Changing a nanobody against an archaeal acylphosphatase

The target is acylphosphatase from a Candidatus Woesearchaeota archaeon: MKCTHLIVSGRVQGVFFRANVRDKALQLRLKGYAKNLESGDVEVVAEGDEKKINELVDFIKKGPGIASVTGVQVKHKEPESFKNFEVRR

The starting nanobody, numbered sequentially along its chain like the target: QVQLVESGGGLVQPGGRLRLSCAASGFTFSSYIMQWYRQSPGTERELVAAISPKGDYTDYGDSVKGRFTISRDNAKTTVYLEMNSLKPEDTATYYCSALKGKREYWGRGTQVTVSS

Computed backbone of the complex, before any changes:
Amino acid sequence: MKCTHLIVSGRVQGVFFRANVRDKALQLRLKGYAKNLESGDVEVVAEGDEKKINELVDFIKKGPGIASVTGVQVKHKEPESFKNFEVRR
Amino acid sequence: QVQLVESGGGLVQPGGRLRLSCAASGFTFSSYIMQWYRQSPGTERELVAAISPKGDYTDYGDSVKGRFTISRDNAKTTVYLEMNSLKPEDTATYYCSALKGKREYWGRGTQVTVSS
């Protein structure tokens, strides 16, 4: 099990970005969350299979739906044993 | 001057339907993302639906997926919200919004009330 921390920049708030990330993460059986930051960025934490996390990162980089992604910062993180994937307020 | 004017709100019974319209003027409508938000008293404003400038992408909030449909007519500079299977929880003031980069415009809203 891997856990990955992402900071996603661009037009990513107010465009259903977190909801699209959650839906894709659930499809990939990943756990974690997506949360709006005061900076205008979105924080994404994804926990699960490394190959599935990479698929989620690729999905995010493309800018799902009407979102526009201009940058993704990736860090490794200690697993937290998340129970679901949620849009966190 | 920019105007976004919502219409089509009203009182409807649960299970009913309404069609909201938002007539836009004073900006290049076809280059803007168009959105519908709603707000009930005592709550934060909630993004309900969004549609890309060309109309080729749409997205919806979880509570309205499958029931609401956003569309746009760039020739008439108008965005629509078709609301089906309405529930009391859909009662709110509905706002039209236009977005491009940092530019954001808002309408004054139209009331939708779902009650028996």
């Amino acid at each position: 099990m891997k856990c990955t921390h992402l900071i996603v920049s661009g037009r990513v708030q107010g465009v259903f970005f977190r909801a699209n990330v959650r839906d894709k993460a659930l499809q990939l059986r990943l756990k974690g969350y997506a949360k709006n930051l005061e900076s205008g960025d979105v924080e994404v934490v994804a926990e699960g299979d490394e190959k599935k996390i990479n698929e989620l990162v690729d999905f995010i980089k493309k800018g799902p739906g009407i979102a526009s992604v201009t940058g993704v910062q990736v860090k490794h993180k200690e697993p937290e044993s998340f129970k679901n994937f949620e849009v966190r307020r | 001057q920019v105007q976004l004017v919502e219409s089509g709100g009203g009182l409807v019974q649960p299970g009913g339907r309404l069609r909201l319209s938002c007539a836009a003027s004073g900006f290049t409508f076809s280059s803007y993302i168009m959105q519908w938000y709603r707000q009930s008293p005592g709550t934060e404003r909630e993004l309900v639906a969004a549609i890309s400038p060309k109309g080729d992408y749409t997205d919806y909030g979880d509570s309205v997926k499958g029931r609401f449909t956003i569309s746009r007519d760039n020739a008439k500079t108008t965005v629509y919200l078709e609301m089906n299977s309405l529930k009391p929880e859909d009662t709110a003031t509905y706002y039209c919004s236009a977005l491009k980069g940092k530019r954001e415009y808002w309408g004054r809203g139209t009331q939708v009330t779902v009650s028996s």

Every structure and binding verdict here is computed, not measured by experiment.

1. What does p.Ile33Thr/p.Ser52Glu/p.Leu99Gln do to the starting nanobody, our first baseline? The changes fall in CDR1, CDR2 and CDR3 respectively, and the old residues have no known partners because the model cannot place the baseline confidently. Prediction: The candidate ranks worse. Its placement is also uncertain, so contacts offer no explanation.

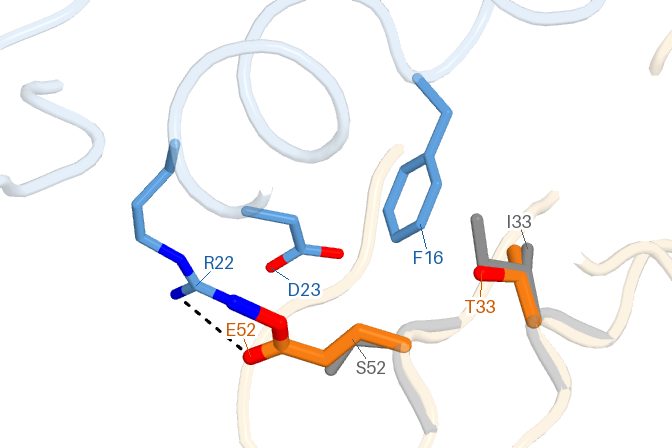
Changes p.Ile33Thr/p.Ser52Glu near target Phe16, Arg22 and Asp23, with the old binder overlaid on the new pose, old side chains gray, new ones orange and target residues blue. Throughout, dashed lines are the polar contacts of just the one model drawn; the text goes by what most predictions agree on, which may be fewer bonds.

2. How does p.Tyr57Glu fare? It swaps an aromatic ring in CDR2, with no established contacts, for a negative charge. Prediction: The ranking is about the same. There is still no trustworthy pose, and the baseline stays.

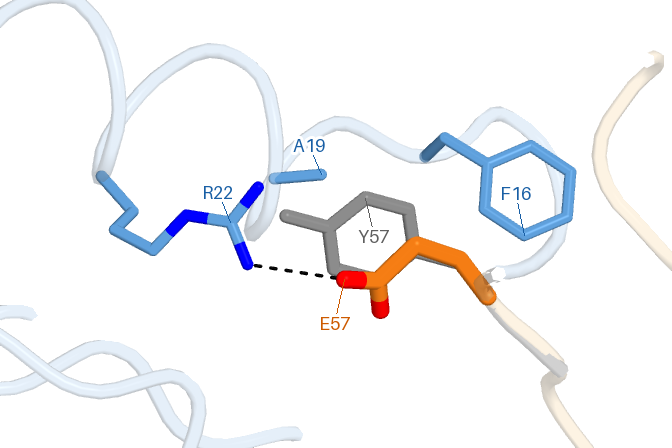
Change p.Tyr57Glu near target Phe16, Ala19 and Arg22, with the old binder overlaid on the new pose.

3. What about p.Ile33Thr/p.Ser52Glu with Leu99 left alone? Neither old residue has a known partner. Prediction: This is a poorer predicted binder, again without a reliable pose. The pair is unfavorable here even without Gln99, for reasons the model does not reveal.

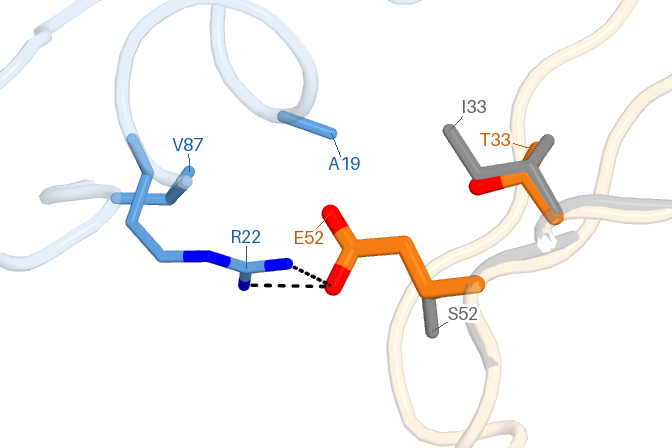
Changes p.Ser52Glu/p.Ile33Thr near target Ala19, Arg22 and Val87, with the old binder overlaid on the new pose.

4. What follows from p.Ser52Lys/p.Tyr57Trp/p.Leu99Ile? At three positions with no defined contacts, it adds a positive charge, enlarges a ring and moves a side-chain branch. Prediction: The set is predicted to be harmful. Docking remains too uncertain to say why.

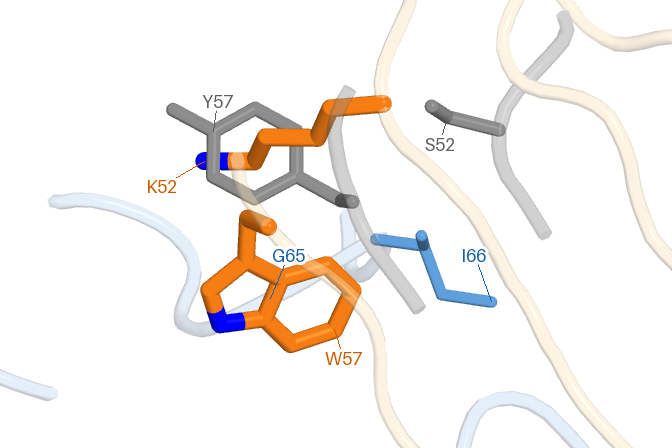
Changes p.Tyr57Trp/p.Ser52Lys with target Gly65 and Ile66.

5. How does p.Tyr57Ile/p.Leu99Gln/p.Glu104Arg compare? It makes a CDR2 residue aliphatic, adds an amide to CDR3 and reverses a charge in that same loop, all at sites without known partners. Prediction: The candidate is more likely to bind, by the model, and becomes the baseline. A pose emerges in which binder Ile57 rests against target Gly65 and Ile66, Gln99 hydrogen-bonds to the backbone of target Gln13, and Arg104 grazes target Gly14. A hydrophobic contact paired with a directional bond may settle the orientation, though no change is tested alone.

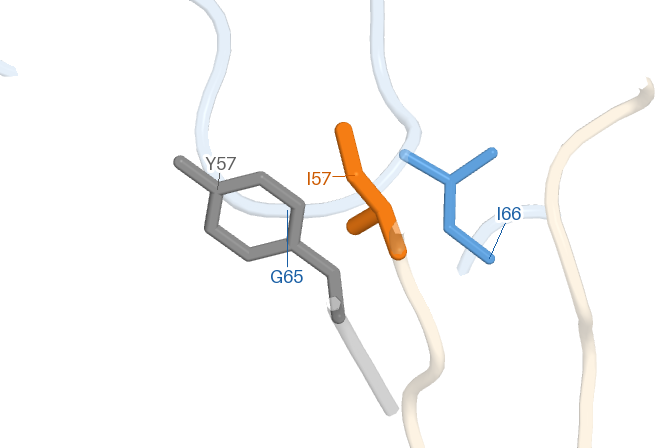
Change p.Tyr57Ile with target Gly65 and Ile66.

6. What is the effect of p.Ala50Leu/p.Ile57Met in CDR2? Binder Ala50 lies against target Phe16, and Ile57 against target Gly65 and Ile66. Prediction: The pair is predicted to be harmless but brings no advantage, so the baseline stays. Leu50 reaches target Val15, Phe16 and Ile66, Met57 keeps the old partners, and framework Glu44 meets target Arg89. This hydrophobic patch appears to accommodate other nonpolar shapes without rewarding the extra contact.

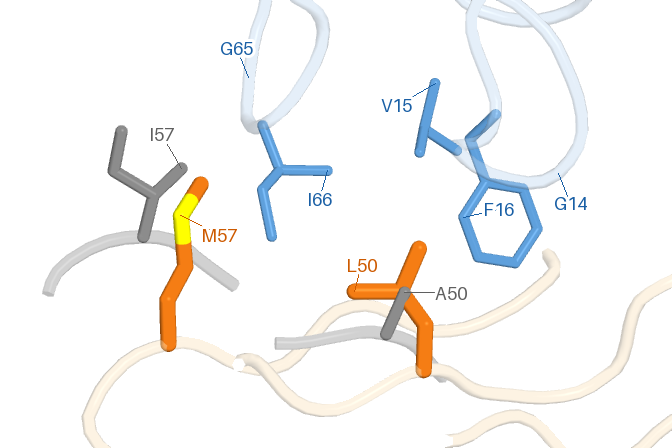
Changes p.Ala50Leu/p.Ile57Met with target Gly14, Val15, Phe16, Gly65 and Ile66.

7. What does p.Ser52Glu do by itself on this baseline? Binder Ser52 only brushes target Ile66. Prediction: It yields a better predicted binder and is carried forward. Glu52 likewise makes only glancing contact with Ile66, while binder Ile33 loses target Ile66 and binder Ile57 loses target Gly65. The contacts do not account for the gain.

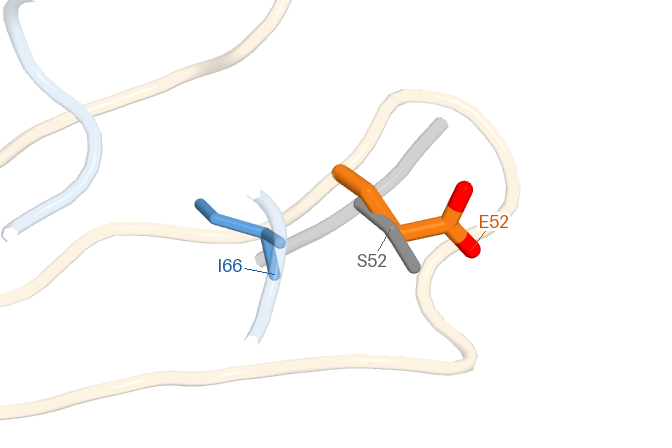
Change p.Ser52Glu with target Ile66.

8. What happens when p.Ile57Tyr/p.Gln99Leu restores two starting residues? Binder Ile57 sits against target Ile66, and Gln99 bonds to the backbone of target Gln13. Prediction: The reversal is predicted to destabilize the complex. Tyr57 covers target Gly65 and Ile66, but Leu99 merely skims target Gln13 and Gly14. Binder Gln35 gains contact with Gly14, while Ala50 leaves target Phe16 and Asp59 loses a hydrogen bond to target Asn20. Leucine's side chain cannot hydrogen-bond, a plausible cause, although the tyrosine may contribute.

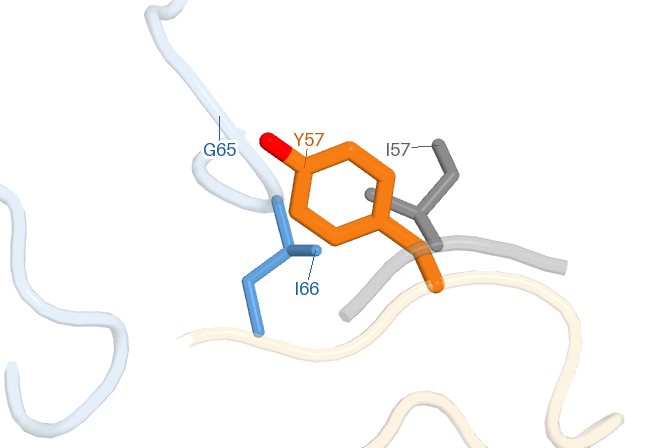
Change p.Ile57Tyr with target Gly65 and Ile66.

9. How does CDR1 respond to p.Ile33Thr/p.Met34Leu? Binder Ile33 leans on target Arg11, and Met34 has no consistent partner. Prediction: The candidate ranks better and is the new baseline. Thr33 stays against Arg11, and Leu34 remains off the interface. Binder Gln35, Pro53 and Asp59 pick up target Gly14, Arg11 and Ile66 respectively. Lost are the Ala50 contact with target Phe16, the Asp59 bond to target Asn20, and a salt bridge from binder Asp62 to target Arg22.

The nanobody seems to shift from the target's helix toward its loops, though neither change can take sole credit. Thr33 and Glu52, unfavorable together in the starting sequence, are now both retained, so their background evidently matters.

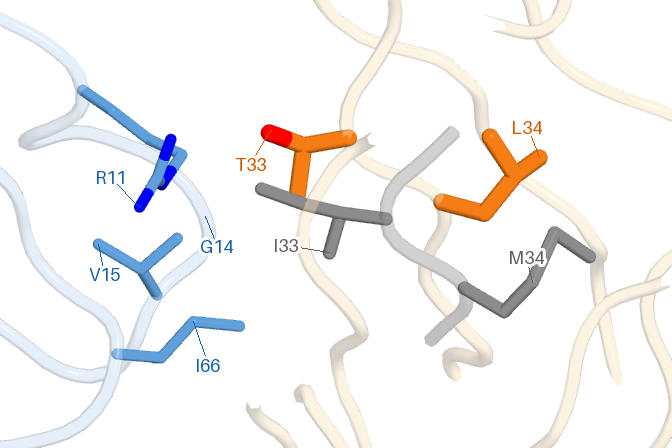
Changes p.Ile33Thr/p.Met34Leu with target Arg11, Gly14, Val15 and Ile66.

10. Where does p.Glu52Ser/p.Ile57Glu/p.Gln99Leu lead? Binder Glu52 and Ile57 both press on target Ile66, while Gln99 lies against target Gln13 and hydrogen-bonds to it. Prediction: This is a far poorer predicted binder. Ser52 hardly reaches Ile66, Glu57 still touches it, and Leu99 meets Gln13 without the bond. Binder Ala50 regains target Phe16, but Pro53 loses target Arg11 and Asp59 loses Ile66. The missing bond, the shorter residue 52 and another charge beside a hydrophobic residue could all contribute.

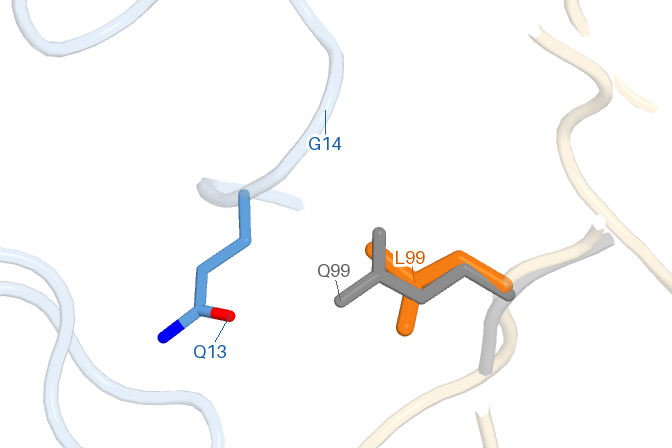
Change p.Gln99Leu with target Gln13 and Gly14.

11. What comes of p.Gln35Thr/p.Pro53Tyr? Binder Gln35 nestles against target Gly14 and hydrogen-bonds to its backbone, while Pro53 in CDR2 rests on target Arg11. Prediction: The candidate is much less likely to bind, by the model, which can no longer place it confidently. Threonine may be too short to reach the backbone, and exchanging a rigid proline for a bulky tyrosine may reshape CDR2.

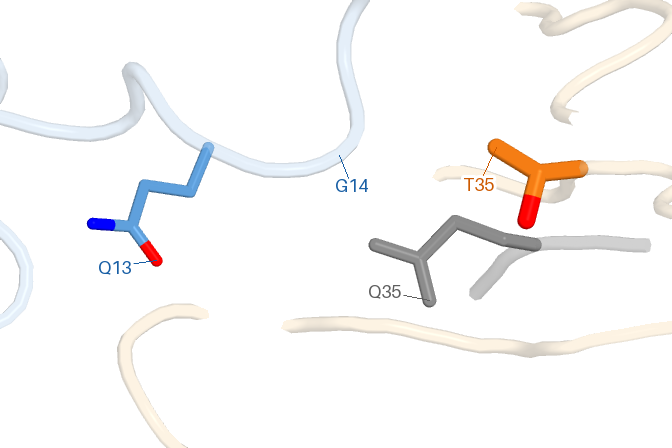
Change p.Gln35Thr with target Gln13 and Gly14.

12. What do the smaller side chains of p.Thr33Ser/p.Ala50Gly/p.Lys102Asn do? Binder Thr33 contacts target Arg11, Ala50 lightly touches target Gly14, Val15, Phe16 and Ile66, and Lys102 in CDR3 lies along target Ser39. Prediction: The set is predicted to be very harmful, leaving no dependable pose. Trimming all three may remove too much packing surface, and glycine could also loosen the backbone.

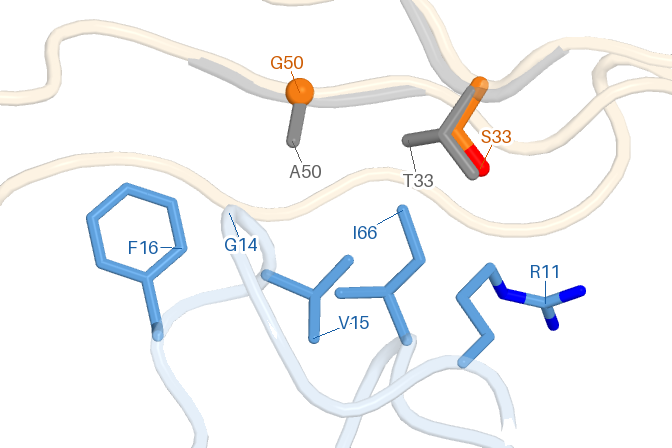
Changes p.Thr33Ser/p.Ala50Gly with target Arg11, Gly14, Val15, Phe16 and Ile66, the candidate overlaid on the earlier design's pose.

13. And the longer side chains of p.Thr33Gln/p.Thr58Met? Binder Thr33 sits against target Arg11, and Thr58 in CDR2 just reaches target Ile66. Prediction: The candidate ranks far worse, and its position becomes uncertain. Both changes remove a compact, branched threonine whose shape may support the local fit, but their effects cannot be separated.

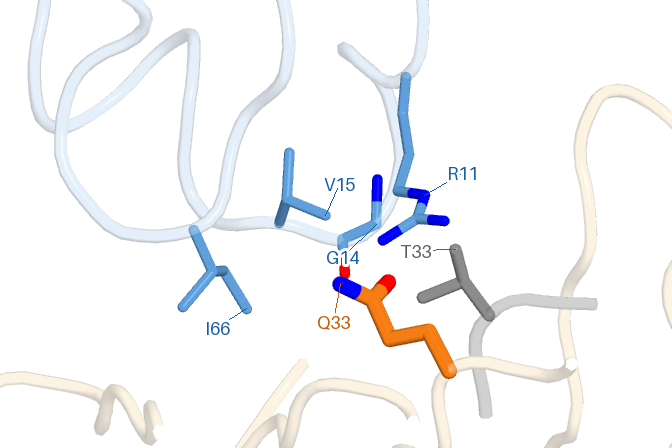
Change p.Thr33Gln with target Arg11, Gly14, Val15 and Ile66.

14. What does p.Asp56Asn/p.Arg103Asp do? It neutralizes a CDR2 charge and reverses one in CDR3, where neither old residue touches the target consistently. Prediction: The pair is predicted to be helpful and joins the baseline. The new residues make no lasting target contact either, so the interface gives no explanation. An effect on loop shape or charge distribution is possible.

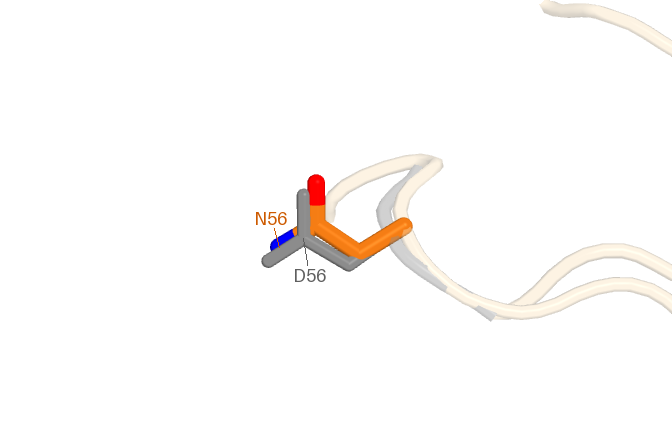
Change p.Asp56Asn, with no target residue near enough to be drawn.

15. How does p.Gln35Leu/p.Gln99His/p.Arg104Thr turn out? Binder Gln35 hydrogen-bonds to the backbone of target Gly14, Gln99 bonds to target Gln13, and Arg104 has no regular partner. Prediction: These changes are predicted to destabilize the complex greatly, and no reliable pose survives. Leucine lacks a polar group, and histidine holds its donors and acceptors in a different geometry, so both links to this target loop are probably compromised.

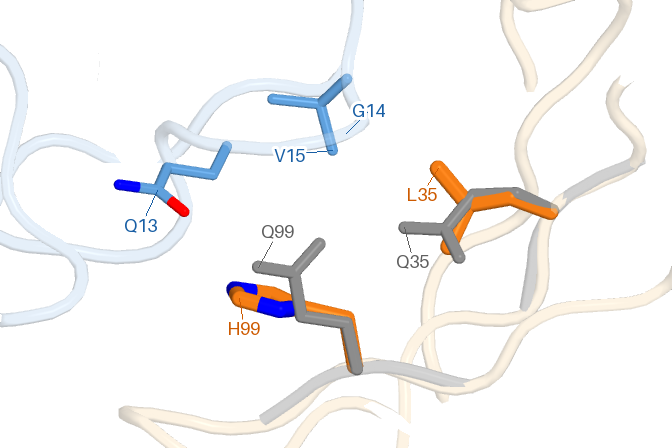
Changes p.Gln99His/p.Gln35Leu with target Gln13, Gly14 and Val15, the candidate overlaid on the earlier design's pose.

16. What is the result of p.Gln35Ala/p.Lys102Tyr? Binder Gln35 touches and bonds to target Gly14, and Lys102 rests on target Ser39. Prediction: The candidate ranks much worse and cannot be docked with confidence. Alanine cannot supply the side-chain hydrogen bond, and a stiff ring may fit poorly where a flexible lysine lies. Every replacement of Gln35 so far accompanies a lost pose, though always alongside other changes.

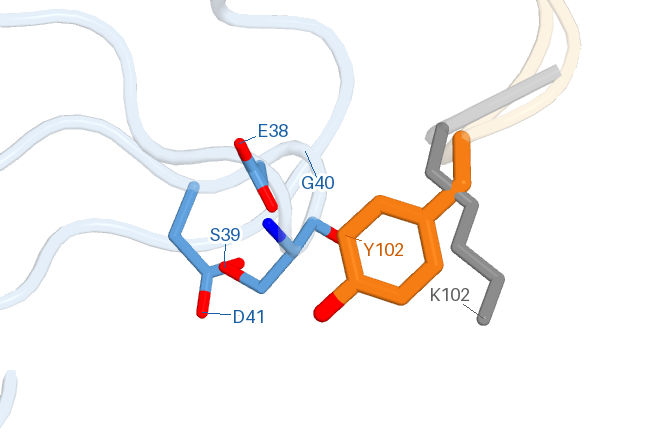
Change p.Lys102Tyr with target Glu38, Ser39, Gly40 and Asp41, the candidate overlaid on the earlier design's pose.

17. What does p.Thr58Pro do alone? Binder Thr58 makes only faint contact with target Ile66. Prediction: It gives a poorer predicted binder. Pro58 keeps that faint contact, but binder Glu52 no longer packs against Ile66. Proline restricts the backbone and removes its amide hydrogen, which may distort CDR2 enough to displace Glu52.

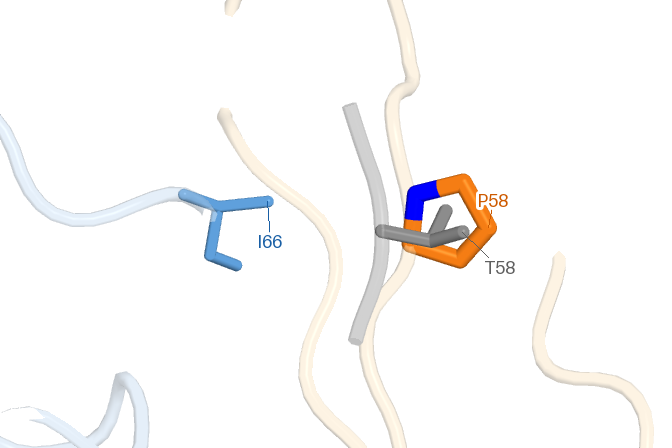
Change p.Thr58Pro with target Ile66.

18. How does p.Glu52Ser/p.Lys102Ile compare? Binder Glu52 lies against target Ile66, and Lys102 against target Ser39. Prediction: By the model, this candidate is far less likely to bind. Ser52 only grazes Ile66, and Ile102 only skims target Glu38, Ser39 and Gly40. Binder Ala50 regains target Phe16, but Gln99 loses its hydrogen bond to target Gln13. Both new side chains may lack the necessary reach, and isoleucine gives up a positive charge that could suit this acidic, polar loop.

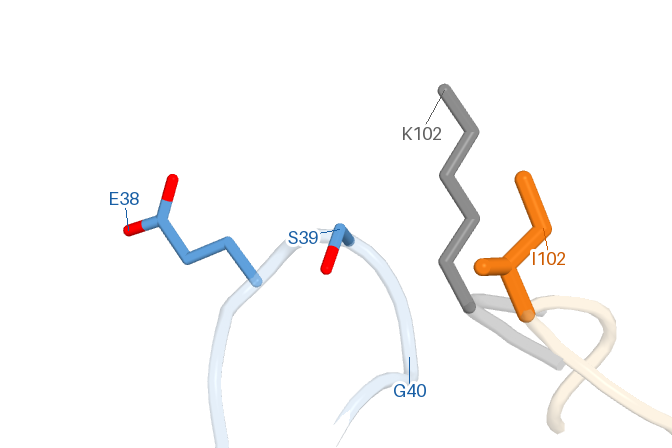
Change p.Lys102Ile with target Glu38, Ser39 and Gly40.

19. What does p.Thr33Trp/p.Pro53Ser/p.Lys102Ser bring? In this baseline, binder Thr33 lightly touches target Arg11, Gly14 and Val15, Pro53 rests on Arg11, and Lys102 on target Ser39. Prediction: The combination is predicted to be strongly harmful. Trp33 spreads over target Arg11, Val15 and Ile66, but Ser53 has no steady partner and Ser102 merely brushes target Glu38, Ser39 and Gly40. Binder Glu52 loses Ile66, and binder Asp62 approaches the like charge of target Asp23. The large ring may push the nanobody out of position while the serines give up packing.

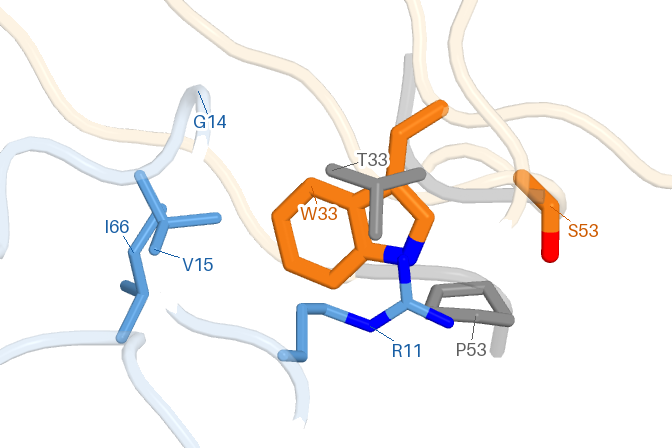
Changes p.Thr33Trp/p.Pro53Ser with target Arg11, Gly14, Val15 and Ile66.

The best design overall is candidate 14, which carries p.Ile33Thr/p.Met34Leu/p.Ser52Glu/p.Asp56Asn/p.Tyr57Ile/p.Leu99Gln/p.Arg103Asp/p.Glu104Arg. It is a far better predicted binder than the start, with a confidently modelled interface.

Its sequence is: QVQLVESGGGLVQPGGRLRLSCAASGFTFSSYTLQWYRQSPGTERELVAAIEPKGNITDYGDSVKGRFTISRDNAKTTVYLEMNSLKPEDTATYYCSAQKGKDRYWGRGTQVTVSS

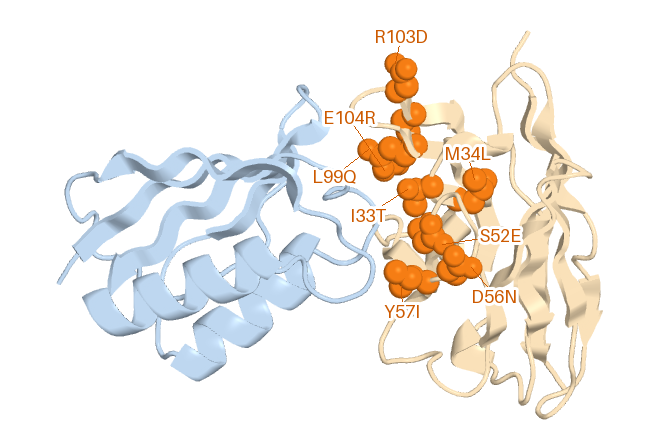
The whole final complex, with the target pale blue, the binder pale orange and side chains that differ from the start shown as orange spheres.

What does this target want from a binder? The predictions favor hydrogen-bonding side chains facing its Gln13 and Gly14, supplied by binder Gln99 and Gln35. They also favor covering its hydrophobic residues: framework Leu47 lies on target Gly14, Val15 and Phe16, binder Asp59 on Phe16 and Ile66, and binder Glu52 and Ile57 on Ile66. Position 52 does better with glutamate than serine once a pose exists, and position 57 suits an aliphatic residue, with methionine tolerated alongside Leu50.

Around that center, the favored design has compact Thr33 and Pro53 near target Arg11, a long, positive Lys102 at target Ser39, and a salt bridge from framework Glu44 to target Arg89. Binder Glu44, Leu47 and Asp59 are never varied, so their importance is inferred from contacts alone.

The predictions argue against proline at binder position 58. They also discourage replacing either glutamine, Pro53 or Lys102, or exchanging Thr33 for serine, glutamine or tryptophan, although that evidence comes entirely from combined changes.